# Nanobody variants against an Actinomycetes antibiotic biosynthesis monooxygenase

Target, antibiotic biosynthesis monooxygenase from Actinomycetes: MILVVFRSRFSEQYDHEYETTEDYLAKKVRAVYGDDLVQVKNYETEDGERLALVWWRDPETLARWRADVEHHNAQQQGKEKWYAFYELTVAEVIRTSSTLEPEAYPAP

Starting nanobody (VHH, numbered sequentially): EVQLVESGGGLVQAGGSLRLFCAASGFIVKYFALAWLRQAPGKRREWVADISIGGKTYYADSVKDRFTISRDNAKNTVSLQMNSLKPEDTAIYFCARHRGPSFLQGSDGDDKYNYWGQGTQVTVSS

Folding the sequences together gives this model.
């Protein structure tokens, strides 16, 4: 199990064009890579910092997603105009402990 | 806790002007996109105006050149200046915060807005 942690804040150049790109990529990832996309959680702070937590079952599927040409092109646009900053951390999950029932973790 | 509270609604004659205010708490308005929407009796809620994080403004065709959205970061407020009001502008006006896209979740048929005010009534008499 791989956990991806994505911290970011939108820049003053952020616009609706990003929303269209993100909607397309979200549908693509679910359709093409979704068997290994375990869960996605999104949070935000009062000052607009965004936190995404993404669990991947298989490191090889995550590697294919990172190498995806359309995903790569969208990341370059984010770096150039849509994000004031971002930070991506990829970690291996050693252990999970939870009080939630399995049905309380529905697929995205 | 995120809250949006609208004020400034009331009764005005056609051709008149009103200024609506939206007071935000629980977040800092300069880091978010905000909108005004309205709902006339028996109709769906419709989009009126947006202000982006960078301060760019967008308007529905029906209000363009008559309405102006603005943001006061020092007061943590968004406002809507409404000029040349028409009876068709009669509605409850809502301030809303854009959800923004969820990373890898998109919008998937959900509303673009995740927080709303209670609304303020604007009535334009002929």
């Amino acid at each position: 199990m791989i956990l991806v942690v994505f911290r970011s804040r939108f820049s003053e150049q952020y616009d609706h064009e990003y929303e269209t790109t993100e909607d397309y990529l979200a549908k693509k990832v679910r359709a093409v890579y979704g068997d290994d996309l375990v869960q996605v959680k999104n949070y935000e702070t009062e000052d607009g910092e965004r936190l995404a937590l993404v669990w991947w079952r298989d490191p090889e599927t995550l590697a294919r997603w990172r190498a995806d040409v359309e995903h790569h092109n969208a990341q370059q646009q984010g770096k150039e105009k849509w994000y004031a900053f971002y930070e991506l951390t990829v970690a291996e999950v050693i252990r999970t402990s939870s009080t939630l029932e399995p049905e309380a973790y529905p697929a995205p | 806790e995120v809250q949006l509270v609208e004020s400034g609604g009331g009764l005005v004659q056609a051709g008149g002007s009103l200024r609506l205010f939206c007071a935000a708490s629980g977040f800092i308005v300069k880091y978010f996109a905000l909108a005004w929407l309205r709902q006339a009796p028996g109709k769906r809620r419709e989009w009126v105006a947006d202000i982006s994080i960078g301060g760019k403004t967008y308007y529905a065709d029906s209000v363009k050149d008559r309405f102006t959205i603005s943001r006061d970061n020092a007061k943590n407020t968004v406002s809507l200046q409404m000029n040349s009001l028409k009876p068709e502008d009669t509605a409850i006006y809502f301030c809303a915060r854009h959800r923004g896209p969820s990373f890898l979740q998109g919008s998937d048929g959900d509303d673009k807005y995740n927080y709303w005010g209670q609304g303020t009534q604007v009535t334009v008499s002929s």

All structures and effects on binding were predicted computationally, and none was measured.

## CDR3 beside target N42

The mutant S102Y+K112I was predicted to be tolerated, and the starting nanobody remained the parent. In CDR3, Y102 rested against target N42 as the serine had. Binder K112 had only grazed target E19, so little was given up when isoleucine made no lasting contact. Binder N114 gained a hydrogen bond to target E44, with no net benefit.

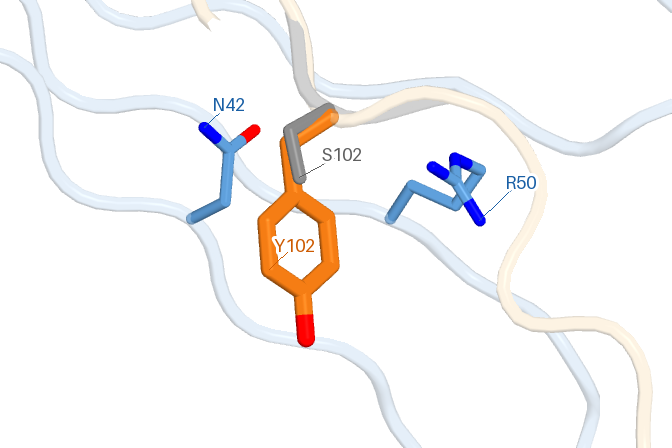
S102Y beside target N42 and R50, with the old side chain in gray, the new one in orange and target residues in blue. Here and below, any dashes link polar atoms that lie close in one sampled model; some don't hold up in repeat predictions, and the text doesn't count them.

S102M left predicted binding essentially unchanged and was not kept. Methionine also lay against target N42, and the hydrogen bond from binder N114 to target E44 appeared again. Position 102 seemed to have room for larger side chains without rewarding them.

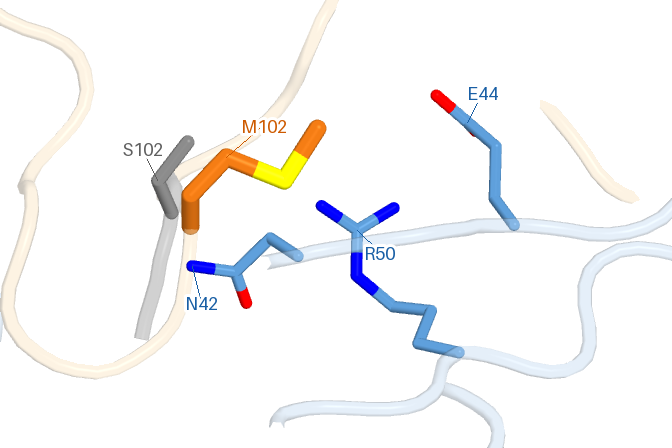
S102M with target N42, E44 and R50.

## CDR1 and CDR2 along the target loops

S52F was predicted to strengthen binding, and this mutant became the parent. The CDR2 serine had made no stable contact, whereas phenylalanine lay across target Y14, D15, H16 and E19, where a loop runs into a helix. The broad ring probably covered a surface that serine was too short to reach. Binder F32 also gained contact with target E44, and binder S102 a hydrogen bond to target N42, while two backbone hydrogen bonds from CDR3 were lost.

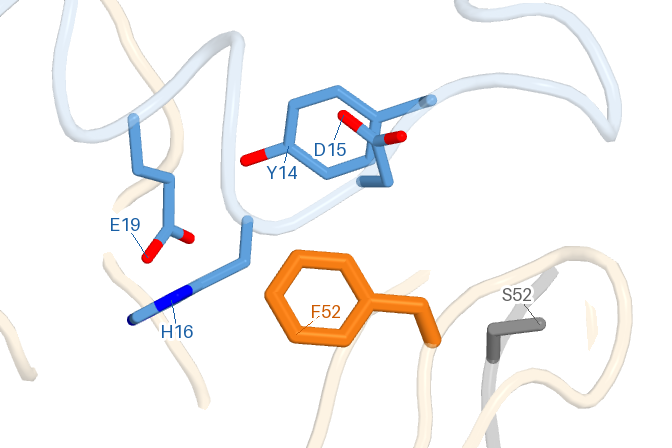
S52F with target Y14, D15, H16 and E19.

F32M+Y58P was predicted to be severely damaging. In CDR1, F32 had packed against target E44, E46 and G48, a region that methionine only skimmed. In CDR2, proline lost the contact between Y58 and target H16, and it may also have strained the backbone. Both edits removed an aromatic contact, and their shares of the loss could not be separated.

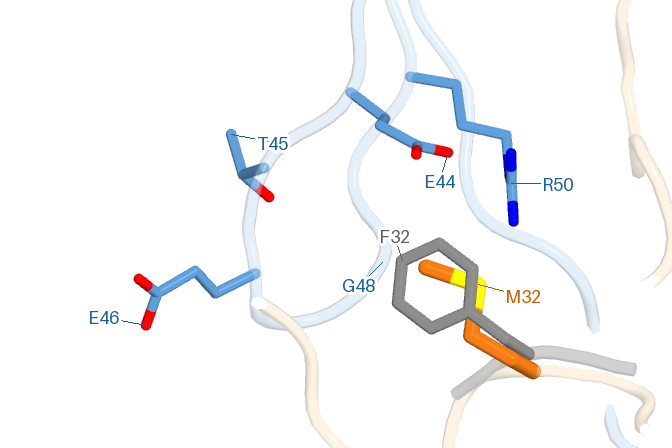
F32M with target E44, T45, E46, G48 and R50.

G54R was predicted to weaken binding. Arginine leaned on target E12, which the CDR2 glycine had scarcely reached, but formed no salt bridge with it. Binder D108 did gain one with target K27. These added contacts did not explain the result, although the loop may have needed the small size or backbone freedom of glycine.

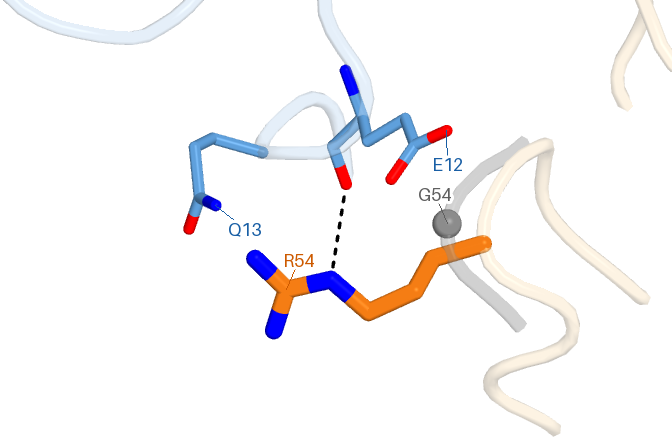
G54R next to target E12 and Q13.

## CDR3 and CDR2 around the target helices

Q105F was predicted to be advantageous and joined S52F in the parent. The CDR3 glutamine had contacted target V40 and hydrogen-bonded to N42 on a strand, whereas phenylalanine lightly brushed E22, A26 and V29 on a target helix. Elsewhere, binder A33 met target Y14, and binder R99 met target E22 while approaching the like-charged R50. The ring's own contacts were too sparse to explain the gain, which may have come from the surrounding rearrangement.

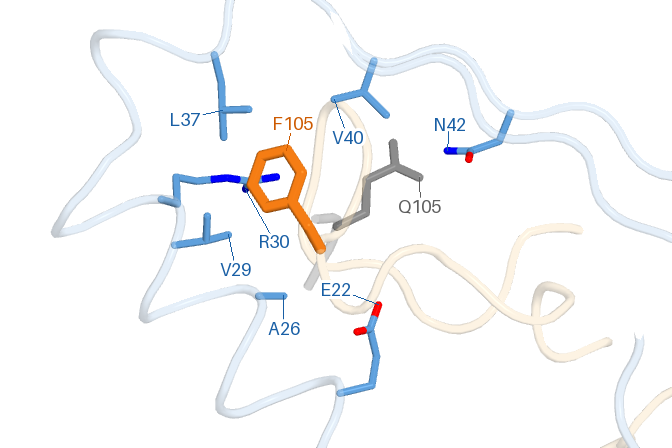
Q105F among target E22, A26, V29, V40 and N42.

F52S+I53Y was predicted to weaken binding greatly. In the parent, F52 had covered target Y14, D15, H16 and E19, and I53 had sat against target F10, E12 and Y14. The mutant could not be placed reliably on the target, so its contacts were unknown. Loss of the F52 ring was a plausible cause, given the earlier effect of S52F, but the bulkier Y53 may have contributed.

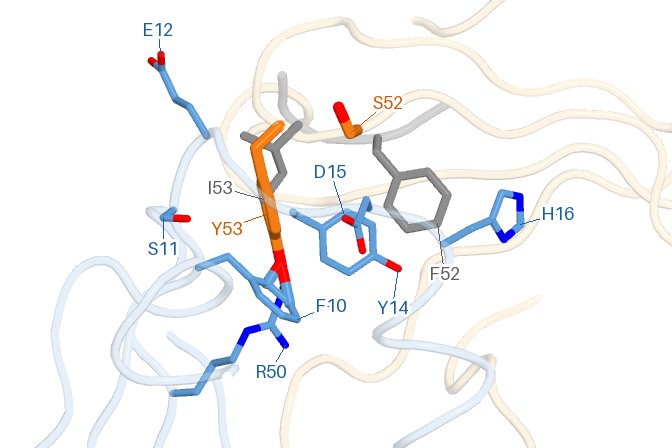
F52S+I53Y with target F10, E12, Y14, D15 and H16.

For G26T+F52P, the predicted effect was highly damaging. Binder G26 in CDR1 had made only a glancing contact with target E46, compared with the extensive packing of F52. Again, no dependable model of the complex emerged. Proline removed the ring and would be expected to constrain CDR2, although a cost of replacing the glycine could not be excluded.

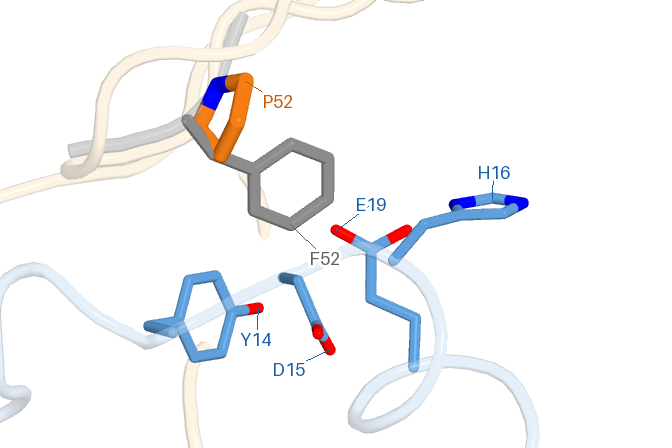
F52P with target Y14, D15, H16 and E19.

K112N was predicted to be damaging. In this parent, the CDR3 lysine formed a salt bridge with target D23, whereas the shorter, neutral asparagine hardly reached target E19. The salt bridge between binder R99 and target E22 also disappeared. Lost charge pairing with this acidic helix was a likely reason. It also fitted the tolerance of S102Y+K112I, made when K112 had no salt bridge to lose.

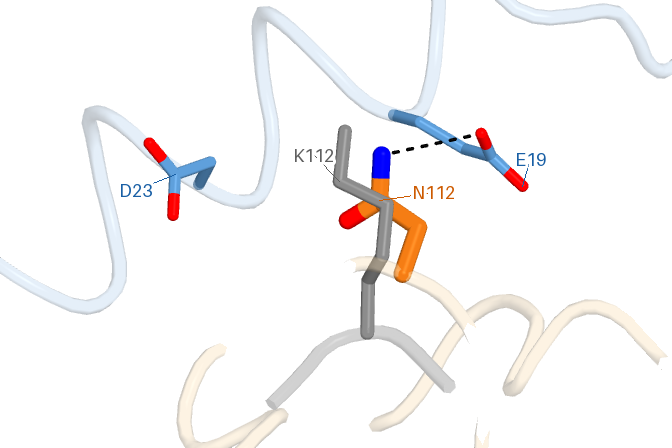
K112N with target E19 and D23.

Y58A was predicted to be tolerated, and the parent kept its tyrosine. That CDR2 residue had contacted target D15 and H16, and alanine still reached H16. Binder W47 and K56 gained contacts with target H16 and D15, respectively, perhaps compensating for the missing ring.

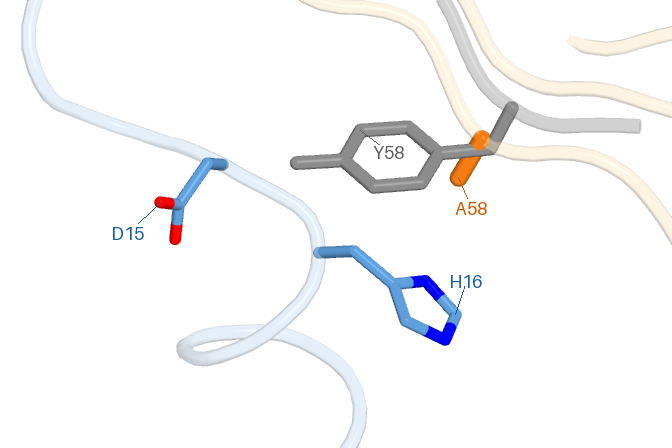
Y58A beside target D15 and H16.

A33V+G106P was predicted to strengthen binding, and both edits were carried into the parent. In CDR1, valine kept alanine's contact with target Y14. In CDR3, glycine had only skirted target E22, A26 and R30, whereas proline settled against R30, L37 and V40. The nanobody shifted on the target: binder Y31 and F32 regained target G48 and E44, respectively, and binder G54 formed a backbone-to-backbone hydrogen bond with target E12. Binder R99 lost its salt bridge with target E22, but also its unfavorable charge contact with R50. Proline may have stiffened the loop while adding nonpolar surface, and valine may have fitted Y14 more snugly, but neither edit was tested alone.

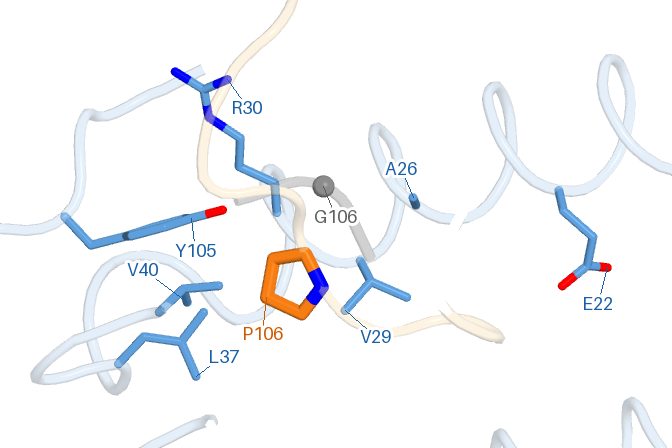
G106P among target E22, A26, R30, L37 and V40.

## The margins of the interface

Y58S was predicted to weaken binding. Tyrosine had rested on target H16, and serine made no persistent contact. Binder Y31 and F32 also let go of target G48 and E44. Since alanine had kept the H16 contact and been tolerated, while serine and proline had lost it, nonpolar contact here may have mattered more than the ring itself. The three edits were, however, made in different parents.

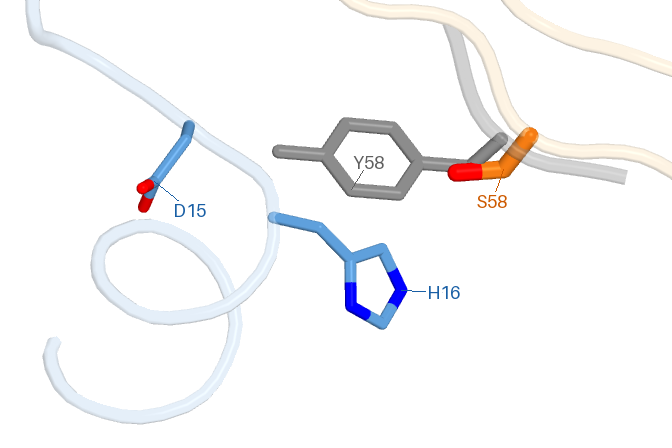
Y58S beside target D15 and H16.

D110W was predicted to be damaging. Neither side chain at this CDR3 position engaged the target steadily, so direct contacts offered no explanation. The effect may have been indirect: binder G54 lost its hydrogen bond to target E12, and binder L104 left target V69 and H72, although binder K112 gained a salt bridge with target E19.

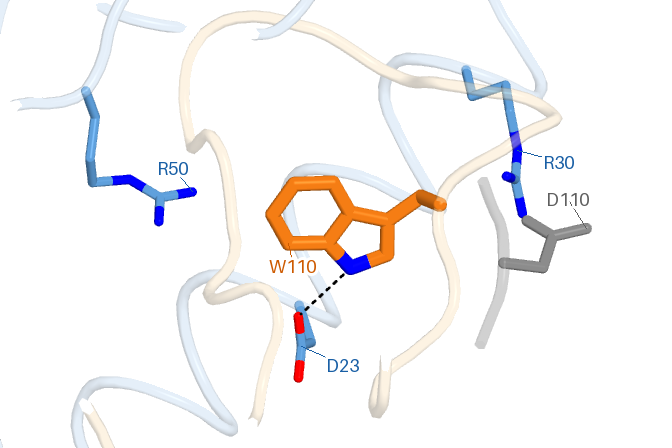
D110W with target D23, R30 and R50.

## The CDR3 tip and the CDR2 face

K56H+L104F was predicted to weaken binding. In CDR2, histidine gave up the lysine's salt bridge with target D15 and only grazed E12. In CDR3, leucine had nestled against target L25, V69 and H72, whereas phenylalanine kept L25 and otherwise met Y18, E22, H71 and A74. The hydrogen bond from binder G54 to target E12 was also lost. The missing charge, the displaced packing or both could have been responsible.

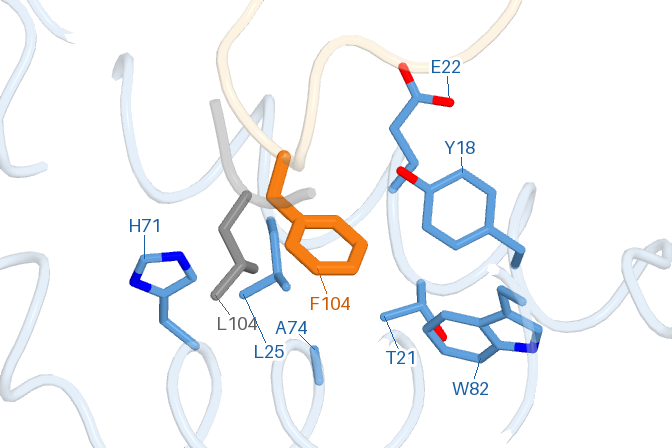
L104F among target Y18, E22, L25, H71 and A74.

F52Y+L104Y was predicted to be damaging. Binder Y52 preserved the phenylalanine's contacts and added a hydrogen bond to target E19. Binder Y104, however, left the leucine's site for target V29, V54 and W56, and binder D108 lost packing and a hydrogen bond with target N42. Both aromatic replacements of L104 had thus left target V69 and H72, suggesting that leucine fitted better, although each came with a second edit.

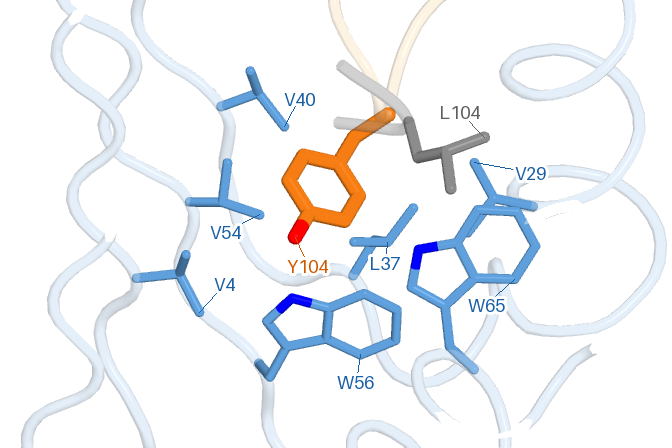
L104Y near target V29, V54 and W56, with the old binder laid onto the new pose.

F52S on its own was predicted to weaken binding sharply. Serine made only faint contact with target Y14 and D15, where the ring had also covered H16 and E19. The nanobody shifted, losing CDR1 contacts with target E44 and G48 and the backbone hydrogen bond from binder G100 to target R50. This isolated reversal suggested that F52 helped hold the other loops in place.

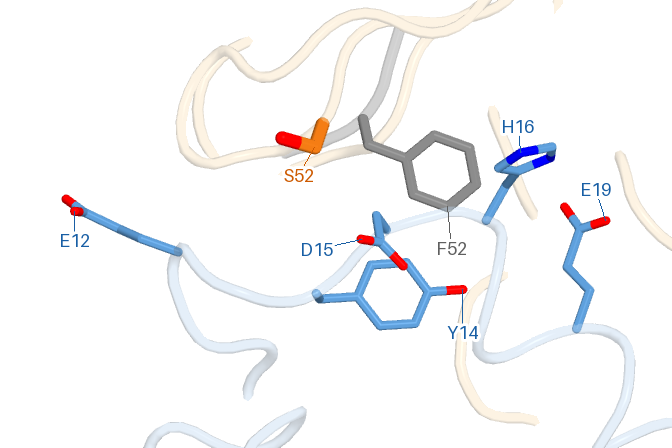
F52S with target E12, Y14, D15, H16 and E19.

## The interface as a whole

The best design was A33V+S52F+Q105F+G106P. It was predicted to bind far more strongly than the starting nanobody, and its interface was modelled with confidence.

Final nanobody: EVQLVESGGGLVQAGGSLRLFCAASGFIVKYFVLAWLRQAPGKRREWVADIFIGGKTYYADSVKDRFTISRDNAKNTVSLQMNSLKPEDTAIYFCARHRGPSFLFPSDGDDKYNYWGQGTQVTVSS

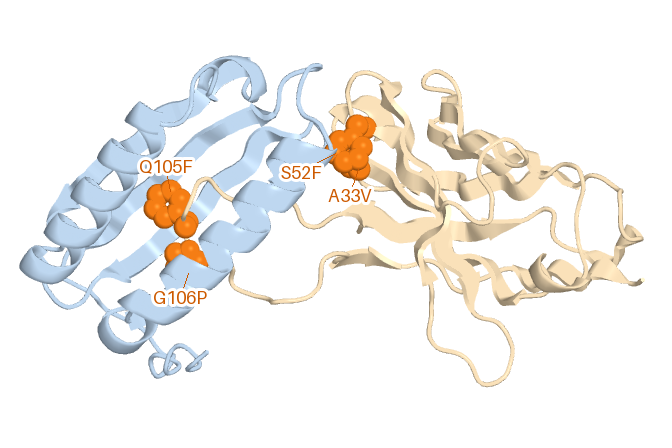
The final complex, with the target in pale blue, the binder in pale orange and side chains that differ from the start as orange spheres.

The predictions most clearly favored phenylalanine at binder position 52, spread over target Y14, D15, H16 and E19. Around it, they favored glycine at 54, with its backbone bonded to target E12, and a side chain at 58 able to pack against target H16. Binder V33 and I53 added nonpolar contact with target Y14, and binder K56 paired with target D15. The CDR1 residues F27, I28, Y31 and F32 covered the target stretch from E44 to G48, supported by a salt bridge from binder R97 to target E44.

In CDR3, the predictions favored a hydrophobic run from F103 to P106. Binder F103 and L104 met target V69 and H72, and P106 met target R30, L37 and V40. Binder F105, only lightly engaged at first, ended up among target V4, F6, A52, V54, W65 and L88. Hydrogen bonds to target R50 and N42 flanked this run.

Larger side chains at binder position 102 brought no predicted benefit. The predictions disfavored serine at 52 or 58, arginine at 54, tryptophan at 110 and removal of K112 where it formed a salt bridge. On the weaker evidence of paired edits, they also argued against proline at 52 or 58, methionine at 32, histidine at 56 and aromatic rings at 104.